The target was cyclic pyranopterin monophosphate synthase.

Target sequence: MSRIKLSHFNKQGQARMVDISQKLRTRRIAIAVGTVFMSQSTLRLIEGNQLEKGNLWEVARLAGIMAAKKTPELIPMCHPILLGNIDVDFSVLTPANKERAEVQIKASVTAAGQTGVEMEAMTAVSIAALTLYDMCKAVDKGISVGEISLTFKSGGKSGTYKRGVLP

Starting minibinder sequence: QLTRSQRRLIRLVEDALYDLAREDGYDESELTRPRRRRVGDAIIVALRDRDGDVVHAFVIRFSPSGASITYLGPRRR

Here is the predicted structure of the unmutated complex.
């Protein structure tokens, strides 16, 4: 039937984990992005502290990787899945105004499994962003986290999704 | 040798290896201590089970401008 079924609800509308015991294992990939806004001086502090106090980018990267692995503990109804590669990358975007820096966080997660890894990618971006906030909040209380979204997924029964591309 | 900042990053990675193994269902008695191995400009930090199989590993590369960390997924024997 063509109706889209909400996978986390039973016939009585109660929330339940999806039963995936009979699904085939397939190669899965998901990519999520998010943004963090900060002052230019805060960005310089992050870029300037790599050798003395630890690399703030790498601490946030590690936090995002760990969060992807811990997603079933954080997001109710997510199945544990054996993850392959987890990459978390940071890009400094050129802002339209000179007062604020924009940092993009991109997470790419792969797995071979019975369910997708969209939540792992989204969680990785989210926690990396919060980690940047936490490490810099003493010097920049104005840090904000912007949009966090899935930009790409492939594998599984539902096929490929790519944000901003119509079928 | 390694700076204070570099040693701190390595210890954070070692703690992360134990956390990852716990998430996979390993008991501490099934694991050995993390091992560090230098390969060129990189340090491989790996956690192994009692049979010697790699459970999780990271590669840490240091350069004059900073560090990078690459997570290696679970490996087959």
């Amino acid at each position: 039937m063509s109706r889209i079924k909400l996978s986390h609800f039973n016939k009585q509308g109660q929330a339940r984990m999806v039963d995936i015991s009979q699904k085939l294992r397939t190669r899965r990939i998901a990519i999520a992005v998010g943004t963090v806004f900060m002052s230019q001086s805060t960005l310089r502090l992050i870029e300037g502290n790599q050798l003395e106090k630890g690399n703030l980018w790498e601490v946030a990267r590690l936090a995002g990787i760990m969060a992807a692995k811990k997603t079933p503990e954080l997001i109710p109804m997510c199945h544990p899945i054996l993850l392959g590669n987890i990459d978390v990358d940071f890009s400094v975007l050129t802002p339209a105004n000179k007062e604020r820096a924009e940092v993009q966080i991109k997470a790419s997660v792969t797995a071979a499994g019975q369910t997708g890894v969209e939540m792992e990618a989204m969680t990785a971006v989210s926690i990396a962003a919060l980690t940047l906030y936490d490490m810099c909040k003493a010097v920049d209380k104005g840090i904000s986290v912007g949009e966090i979204s899935l930009t790409f997924k492939s594998g599984g029964k539902s096929g490929t999704y790519k944000r901003g591309v119509l079928p | 040798q390694l700076t204070r900042s570099q040693r701190r990053l390595i210890r954070l990675v070692e703690d992360a290896l134990y956390d990852l193994a716990r998430e996979d269902g390993y008991d501490e008695s099934e694991l050995t201590r993390p091992r560090r191995r230098r390969v060129g400009d990189a340090i491989i930090v790996a956690l192994r089970d009692r049979d010697g199989d790699v459970v999780h590993a990271f590669v840490i590369r240091f350069s004059p401008s900073g560090a990078s960390i690459t997570y290696l997924g679970p490996r087959r024997r």

Every structure and every effect on binding described here was computed, not measured.

## Candidate 1: Asp19Ser and Leu20Gln

Predicted engagement of the target by the Asp19Ser and Leu20Gln variant waned. Both replacements lay in the binder's first helix. Neither this candidate nor the starting design could be placed reliably on the target, so contacts could not explain the decline. The starting design remained the template, the best design so far and the basis for the next candidate.

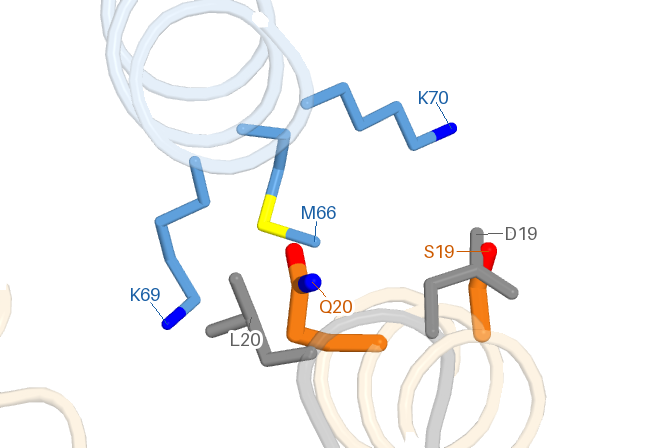
Asp19Ser and Leu20Gln near target Met66, Lys69 and Lys70, with old side chains in gray, new ones in orange and target residues in blue. Dashes in these pictures mark polar contacts in a single prediction; the text follows the consensus of the predictions, so the two can differ.

## Candidate 2: Ser68Ala and Gly73Tyr

Following Ser68Ala and Gly73Tyr, the binder was predicted to bind more weakly. The pair removed a hydroxyl from the fourth strand and put a bulky ring in a loop. The binding arrangement stayed uncertain, leaving the cause unknown, and neither replacement was kept.

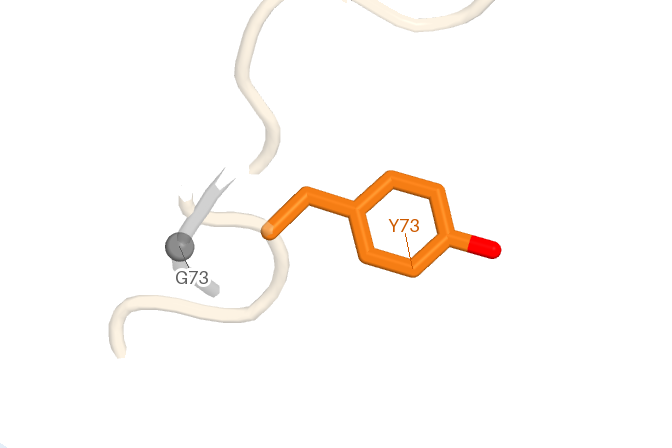
Gly73Tyr, with the old binder laid onto the new pose and no target residue near enough to draw.

## Candidate 3: Leu20Asn and Glu23Asp

For Leu20Asn with Glu23Asp, modelled binding deteriorated relative to the template. In the first helix, a hydrophobic side chain became polar and an acidic one became shorter. There was again no dependable structure to interpret, and the template stood.

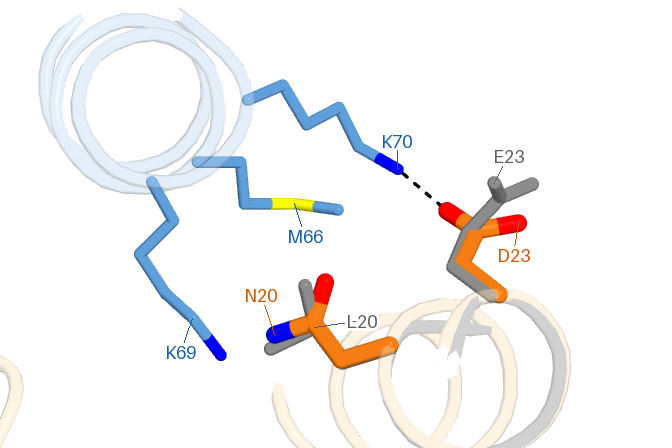
Leu20Asn and Glu23Asp near target Met66, Lys69 and Lys70, with the old binder laid onto the new pose.

## Candidate 4: Asp19Tyr

Relative to the template, Asp19Tyr was predicted to bind worse. Because it came alone, it suggested that this helix position preferred a small acid to a large aromatic ring, although the poorly defined complex could not show why. Asp19 stayed in the binder.

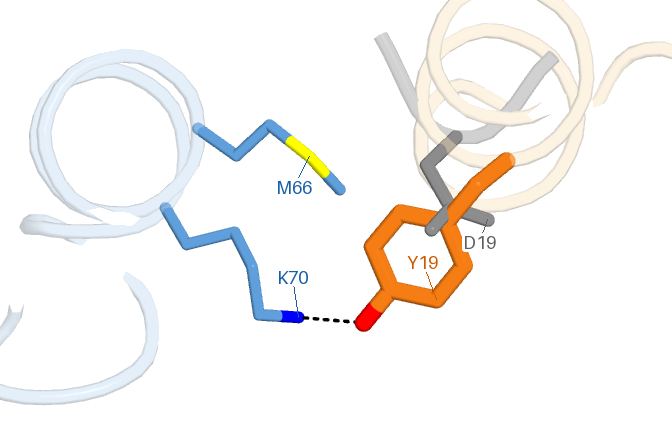
Asp19Tyr beside target Met66 and Lys70.

## Candidate 5: His56Asp

Judged against the template, His56Asp conferred improved predicted binding. Where the binder had lacked a settled position, the new aspartate on its third strand now formed a salt bridge with target Lys69. Histidine is mostly neutral, so giving that lysine a negatively charged partner plausibly helped locate the binder. This candidate became the template.

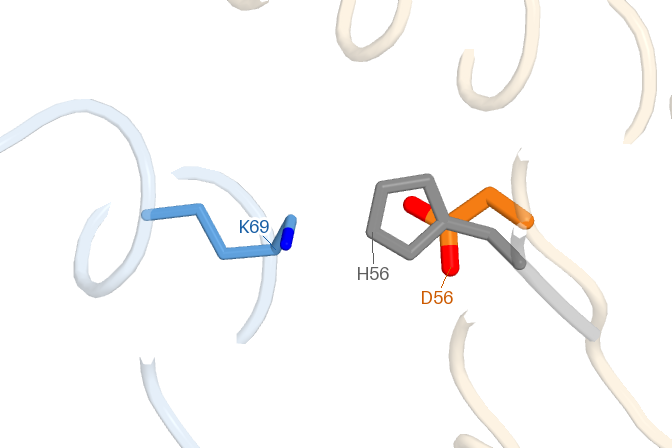
His56Asp beside target Lys69.

## Candidate 6: Ser68Thr and Thr70Ser

Computed engagement of the target by the Ser68Thr and Thr70Ser variant intensified greatly. On the binder's fourth strand, Ser68 had grazed target Glu58, and Thr68 grazed both target Glu58 and Arg61. Position 70 had no consistent contact before or after.

Such faint contacts did not account for so large a gain. Threonine favors strand conformations, so moving it may have altered how the strand was presented, but neither replacement was tried alone. Both were carried forward.

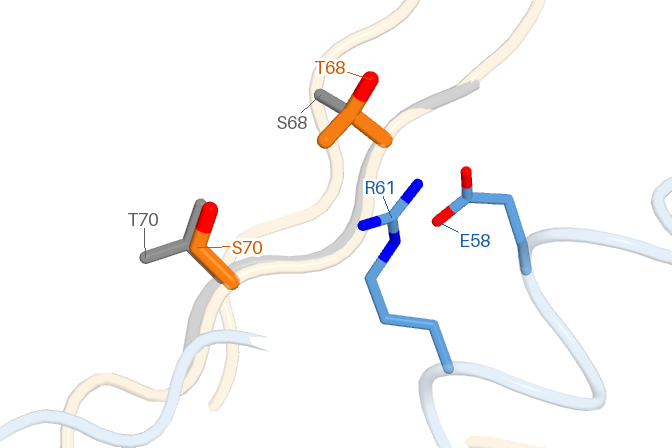
Ser68Thr and Thr70Ser with target Glu58 and Arg61, the old binder laid onto the new pose.

## Candidate 7: Ile10Leu and Phe58Met

Following Ile10Leu and Phe58Met, the binder was expected to hold the target more weakly. Phe58, on the third strand, had rested against target Leu62 and Ile65, whereas methionine reached only Leu62. The hydrogen bond from binder Ser5 to target Asn55 also disappeared, while helix position 10 made no lasting contact in either form. A rigid ring probably covered this hydrophobic patch better than a flexible chain, though Ile10Leu may have contributed. The pair was dropped.

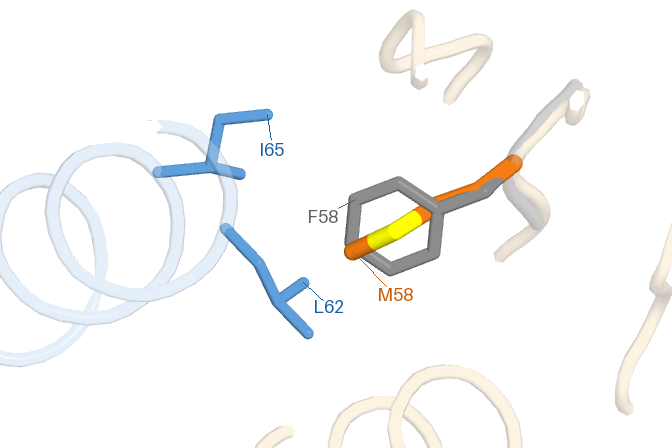
Phe58Met against target Leu62 and Ile65.

## Candidate 8: Ser5Asp and Leu72Val

With Ser5Asp and Leu72Val, predicted binding deteriorated relative to the template. Ser5, early in the first helix, had hydrogen bonded to target Asn55, but aspartate only brushed target Asn49, Gly54 and Asn55. Binder Leu9 also lost its packing against that Asn55, and loop position 72 had no regular target partner either way. A loosened hold on this target loop was a plausible cause. The template was unchanged.

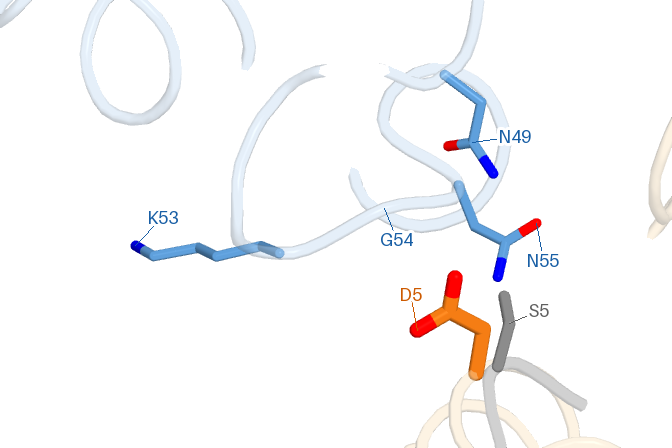
Ser5Asp near target Asn49, Lys53, Gly54 and Asn55.

## Candidate 9: Arg8Phe and Tyr71Glu

Relative to the template, Arg8Phe with Tyr71Glu was predicted to bind far worse. Arg8, in the first helix, had only skimmed target Lys53 and Gly54. Tyr71, on the fourth strand, had packed against target Ile65, Lys69 and Ile86 and hydrogen bonded to that lysine. The variant could not be placed reliably and was discarded. Glutamate might complement a lysine, but it likely made a poor substitute for a ring beside the isoleucines; the share due to Arg8Phe was unknown.

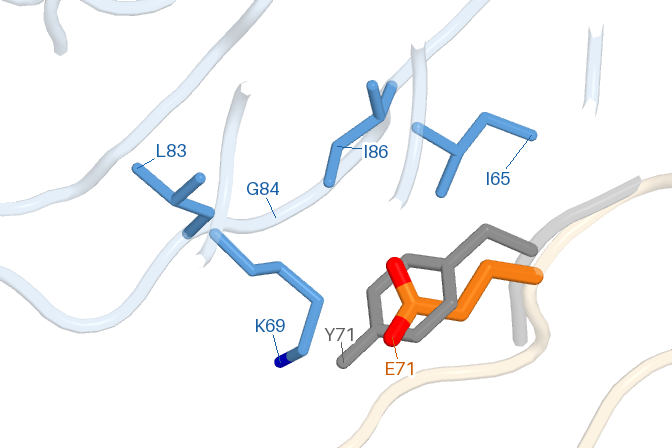
Tyr71Glu near target Ile65, Lys69 and Ile86, with the variant laid onto the earlier design's pose.

## Candidate 10: Leu9Asp and Ala67Val

Judged against the template, Leu9Asp and Ala67Val conferred sharply diminished binding in the model. Leu9, in the first helix, had lain against target Asn55 and Glu58, which Ala67 on the fourth strand touched lightly. Afterward no well-defined complex remained. Aspartate may have been repelled by target Glu58, and valine may have crowded the same spot. Neither was retained.

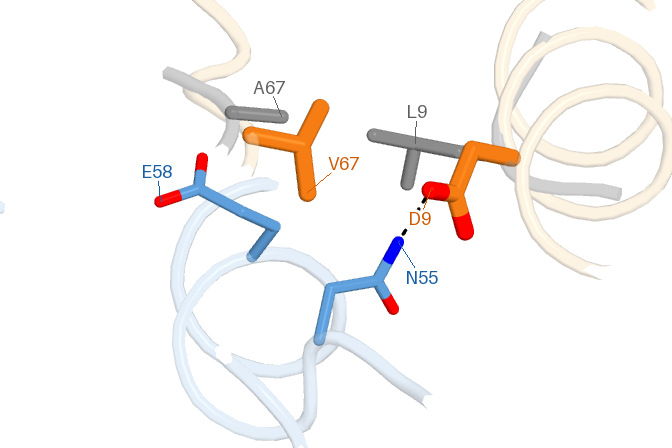
Leu9Asp and Ala67Val beside target Asn55 and Glu58.

## Candidate 11: Leu9Ala and Arg76Ala

Predicted engagement by the Leu9Ala and Arg76Ala variant waned markedly. Alanine at position 9 lost leucine's contacts with target Asn55 and Glu58, while loop position 76 had no stable contact in either form. The binder shifted, and its Ser5 lost the hydrogen bond to target Asn55. Packing and backbone hydrogen bonding with target Glu58 passed from binder Ile69 to Ala67.

No charge was added at position 9 this time, so loss of leucine's bulk offered an explanation common to both variants there, although neither isolated it. The template stood.

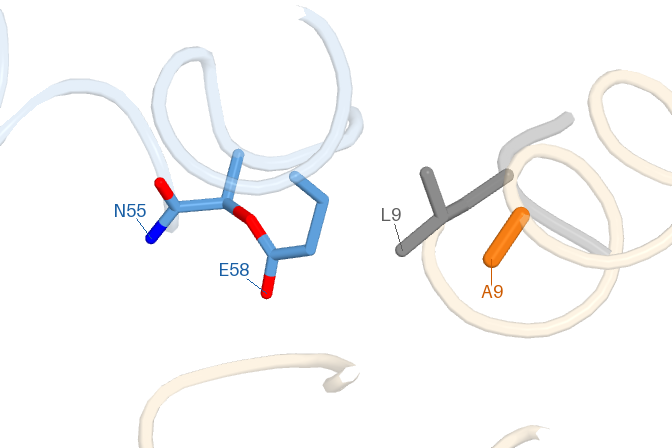
Leu9Ala beside target Asn55 and Glu58.

## Candidate 12: Gly25Glu and Ile69Asn

Following Gly25Glu and Ile69Asn, the binder was predicted to bind much more weakly. Ile69, on the fourth strand, had packed against target Glu58 and hydrogen bonded to it through the backbone; Gly25 had sat in a loop without a lasting contact. The variant's placement became uncertain. Asparagine is polar and less suited to strands, so it may have unsettled this segment, though losing a flexible glycine could also have mattered. Both replacements were set aside.

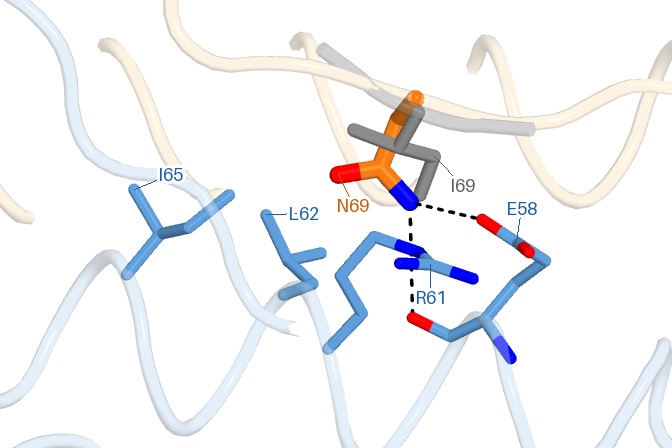
Ile69Asn near target Glu58, Arg61, Leu62 and Ile65.

## Candidate 13: Glu23Ser and Val59Glu

For Glu23Ser with Val59Glu, computed binding improved relative to the template. Glu23, in the first helix, had pressed against target Glu73, bringing negative charges together. Serine instead hydrogen bonded to that glutamate and packed against target Lys70. Position 59, on the third strand, made no consistent contact before or after. Trading repulsion for a hydrogen bond was the likeliest explanation, but an indirect effect of Val59Glu could not be excluded. Both entered the template.

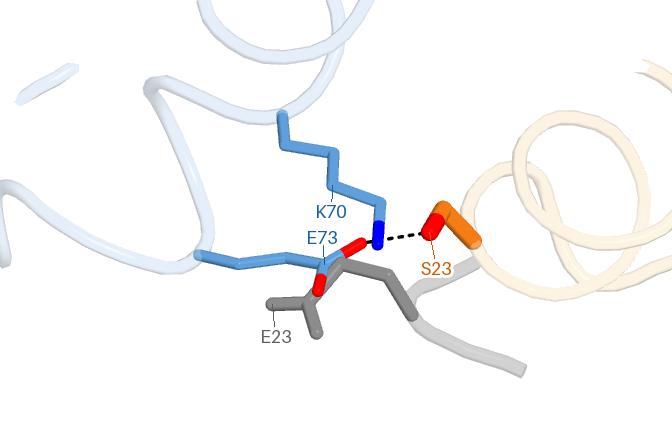
Glu23Ser beside target Lys70 and Glu73.

## Candidate 14: Ala16Asn and Leu20Phe

Relative to the template, Ala16Asn with Leu20Phe was expected to bind far worse. In the first helix, Asn16 kept alanine's contacts with target Leu62 and Met66, putting a polar amide on a hydrophobic surface. Phe20 kept leucine's contacts with target Met66 and Lys69 but exchanged Lys70 for Ile65.

Packing was also lost between binder Leu9 and target Asn55, binder Asp19 and target Met66, and binder Tyr71 and target Lys69. The larger side chains seemed to disturb the wider fit, despite a new salt bridge from binder Asp24 to target Lys69. The pair was not kept.

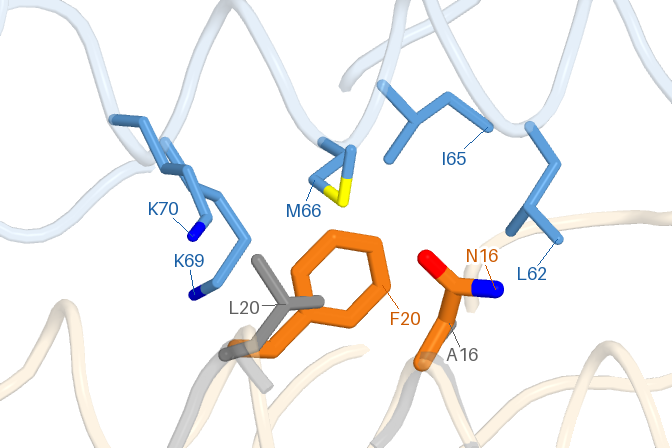
Ala16Asn and Leu20Phe against target Leu62, Ile65, Met66, Lys69 and Lys70.

## Candidate 15: Leu20Lys

Judged against the template, Leu20Lys conferred greatly diminished predicted binding. This helix leucine had nestled among target Met66, Lys69 and Lys70, and without it the binder had no reliable placement. Lysine probably sacrificed hydrophobic packing while bringing positive charge near the target lysines. The paired glutamine, asparagine and phenylalanine variants were also consistent with a need for a nonpolar side chain of leucine's size. The template kept Leu20.

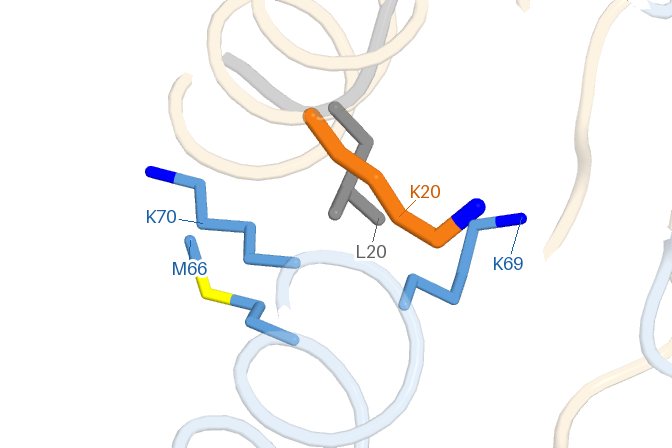
Leu20Lys near target Met66, Lys69 and Lys70, with the variant laid onto the earlier design's pose.

## Candidate 16: Ala16Met and Tyr71Phe

Modelled engagement by the Ala16Met and Tyr71Phe variant waned steeply. The complex became too uncertain to assign new contacts. Methionine may have been too large for alanine's place against target Leu62 and Met66. Phenylalanine preserved the ring at binder position 71 but lacked the hydroxyl, the likely source of the hydrogen bond to target Lys69. Either could have been responsible, and neither was adopted.

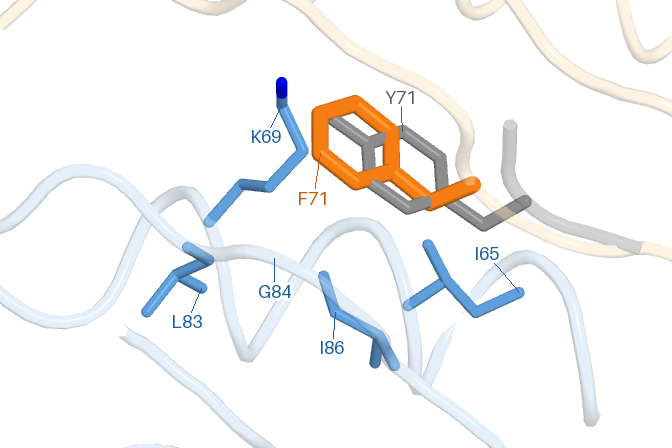
Tyr71Phe near target Ile65, Lys69 and Ile86.

## Candidate 17: Ile69Leu and Tyr71Val

Following Ile69Leu and Tyr71Val, the binder was predicted to bind far more weakly. On the fourth strand, Leu69 kept the backbone hydrogen bond to target Glu58 but moved its packing to target Leu62. Val71 reached only target Ile65, giving up tyrosine's contacts with target Lys69 and Ile86. The binder repositioned, and its Arg76 met target Phe9. Hydrophobic character alone apparently could not replace the shape and reach of the original pair, and the template stood.

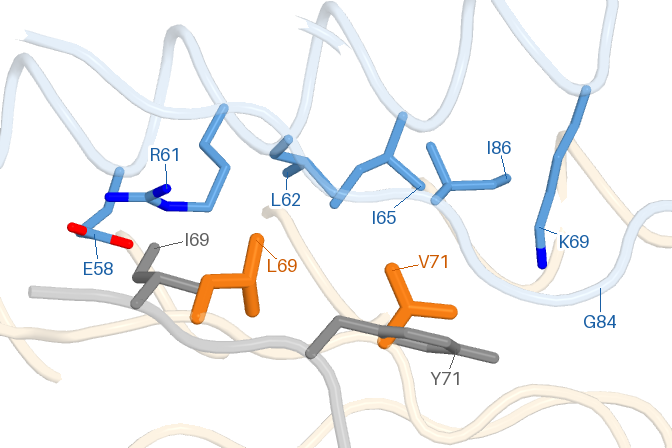
Ile69Leu and Tyr71Val near target Glu58, Leu62, Ile65, Lys69 and Ile86.

## The resulting design and the target's preferences

Candidate 13 was the best design overall, carrying Glu23Ser, His56Asp, Val59Glu, Ser68Thr and Thr70Ser. It was predicted to bind far better than the starting design, with a confidently modelled interface.

Final sequence: QLTRSQRRLIRLVEDALYDLARSDGYDESELTRPRRRRVGDAIIVALRDRDGDVVDAFEIRFSPSGATISYLGPRRR

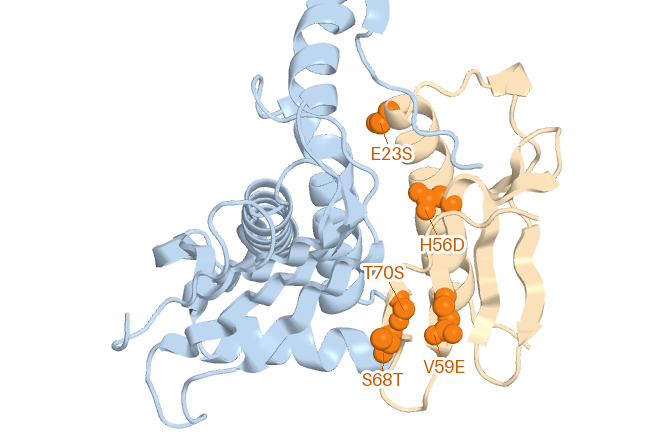
The whole final complex, with the target in pale blue, the binder in pale orange and side chains that differ from the start as orange spheres.

The predictions favored closely fitted nonpolar side chains over target Leu62, Ile65 and Met66. The binder supplied Leu12, a small Ala16 and Leu20 from its first helix, and the rings of Phe58 and Tyr71 from its strands. Beside this patch, binder Leu9 packed against target Asn55, and the backbones of binder Ala67 and Ile69 hydrogen bonded to target Asn55 and Glu58, respectively.

Around that core, the predictions favored complementary charge: binder Asp56 met target Lys69, binder Asp19 met target Lys70, and binder Glu30, never varied, met target Arg3. A small neutral hydrogen-bonding residue at binder position 23 appeared to suit target Glu73. Binder Thr68 and Ser70 were strongly favored as a pair despite little direct contact.

The predictions argued most directly against lysine at binder position 20 and tyrosine at 19. Paired replacements also suggested avoiding a larger residue at 16, a smaller one at 9, an acid facing target Glu58 or Glu73, and any loss of binder Phe58, Ile69 or Tyr71.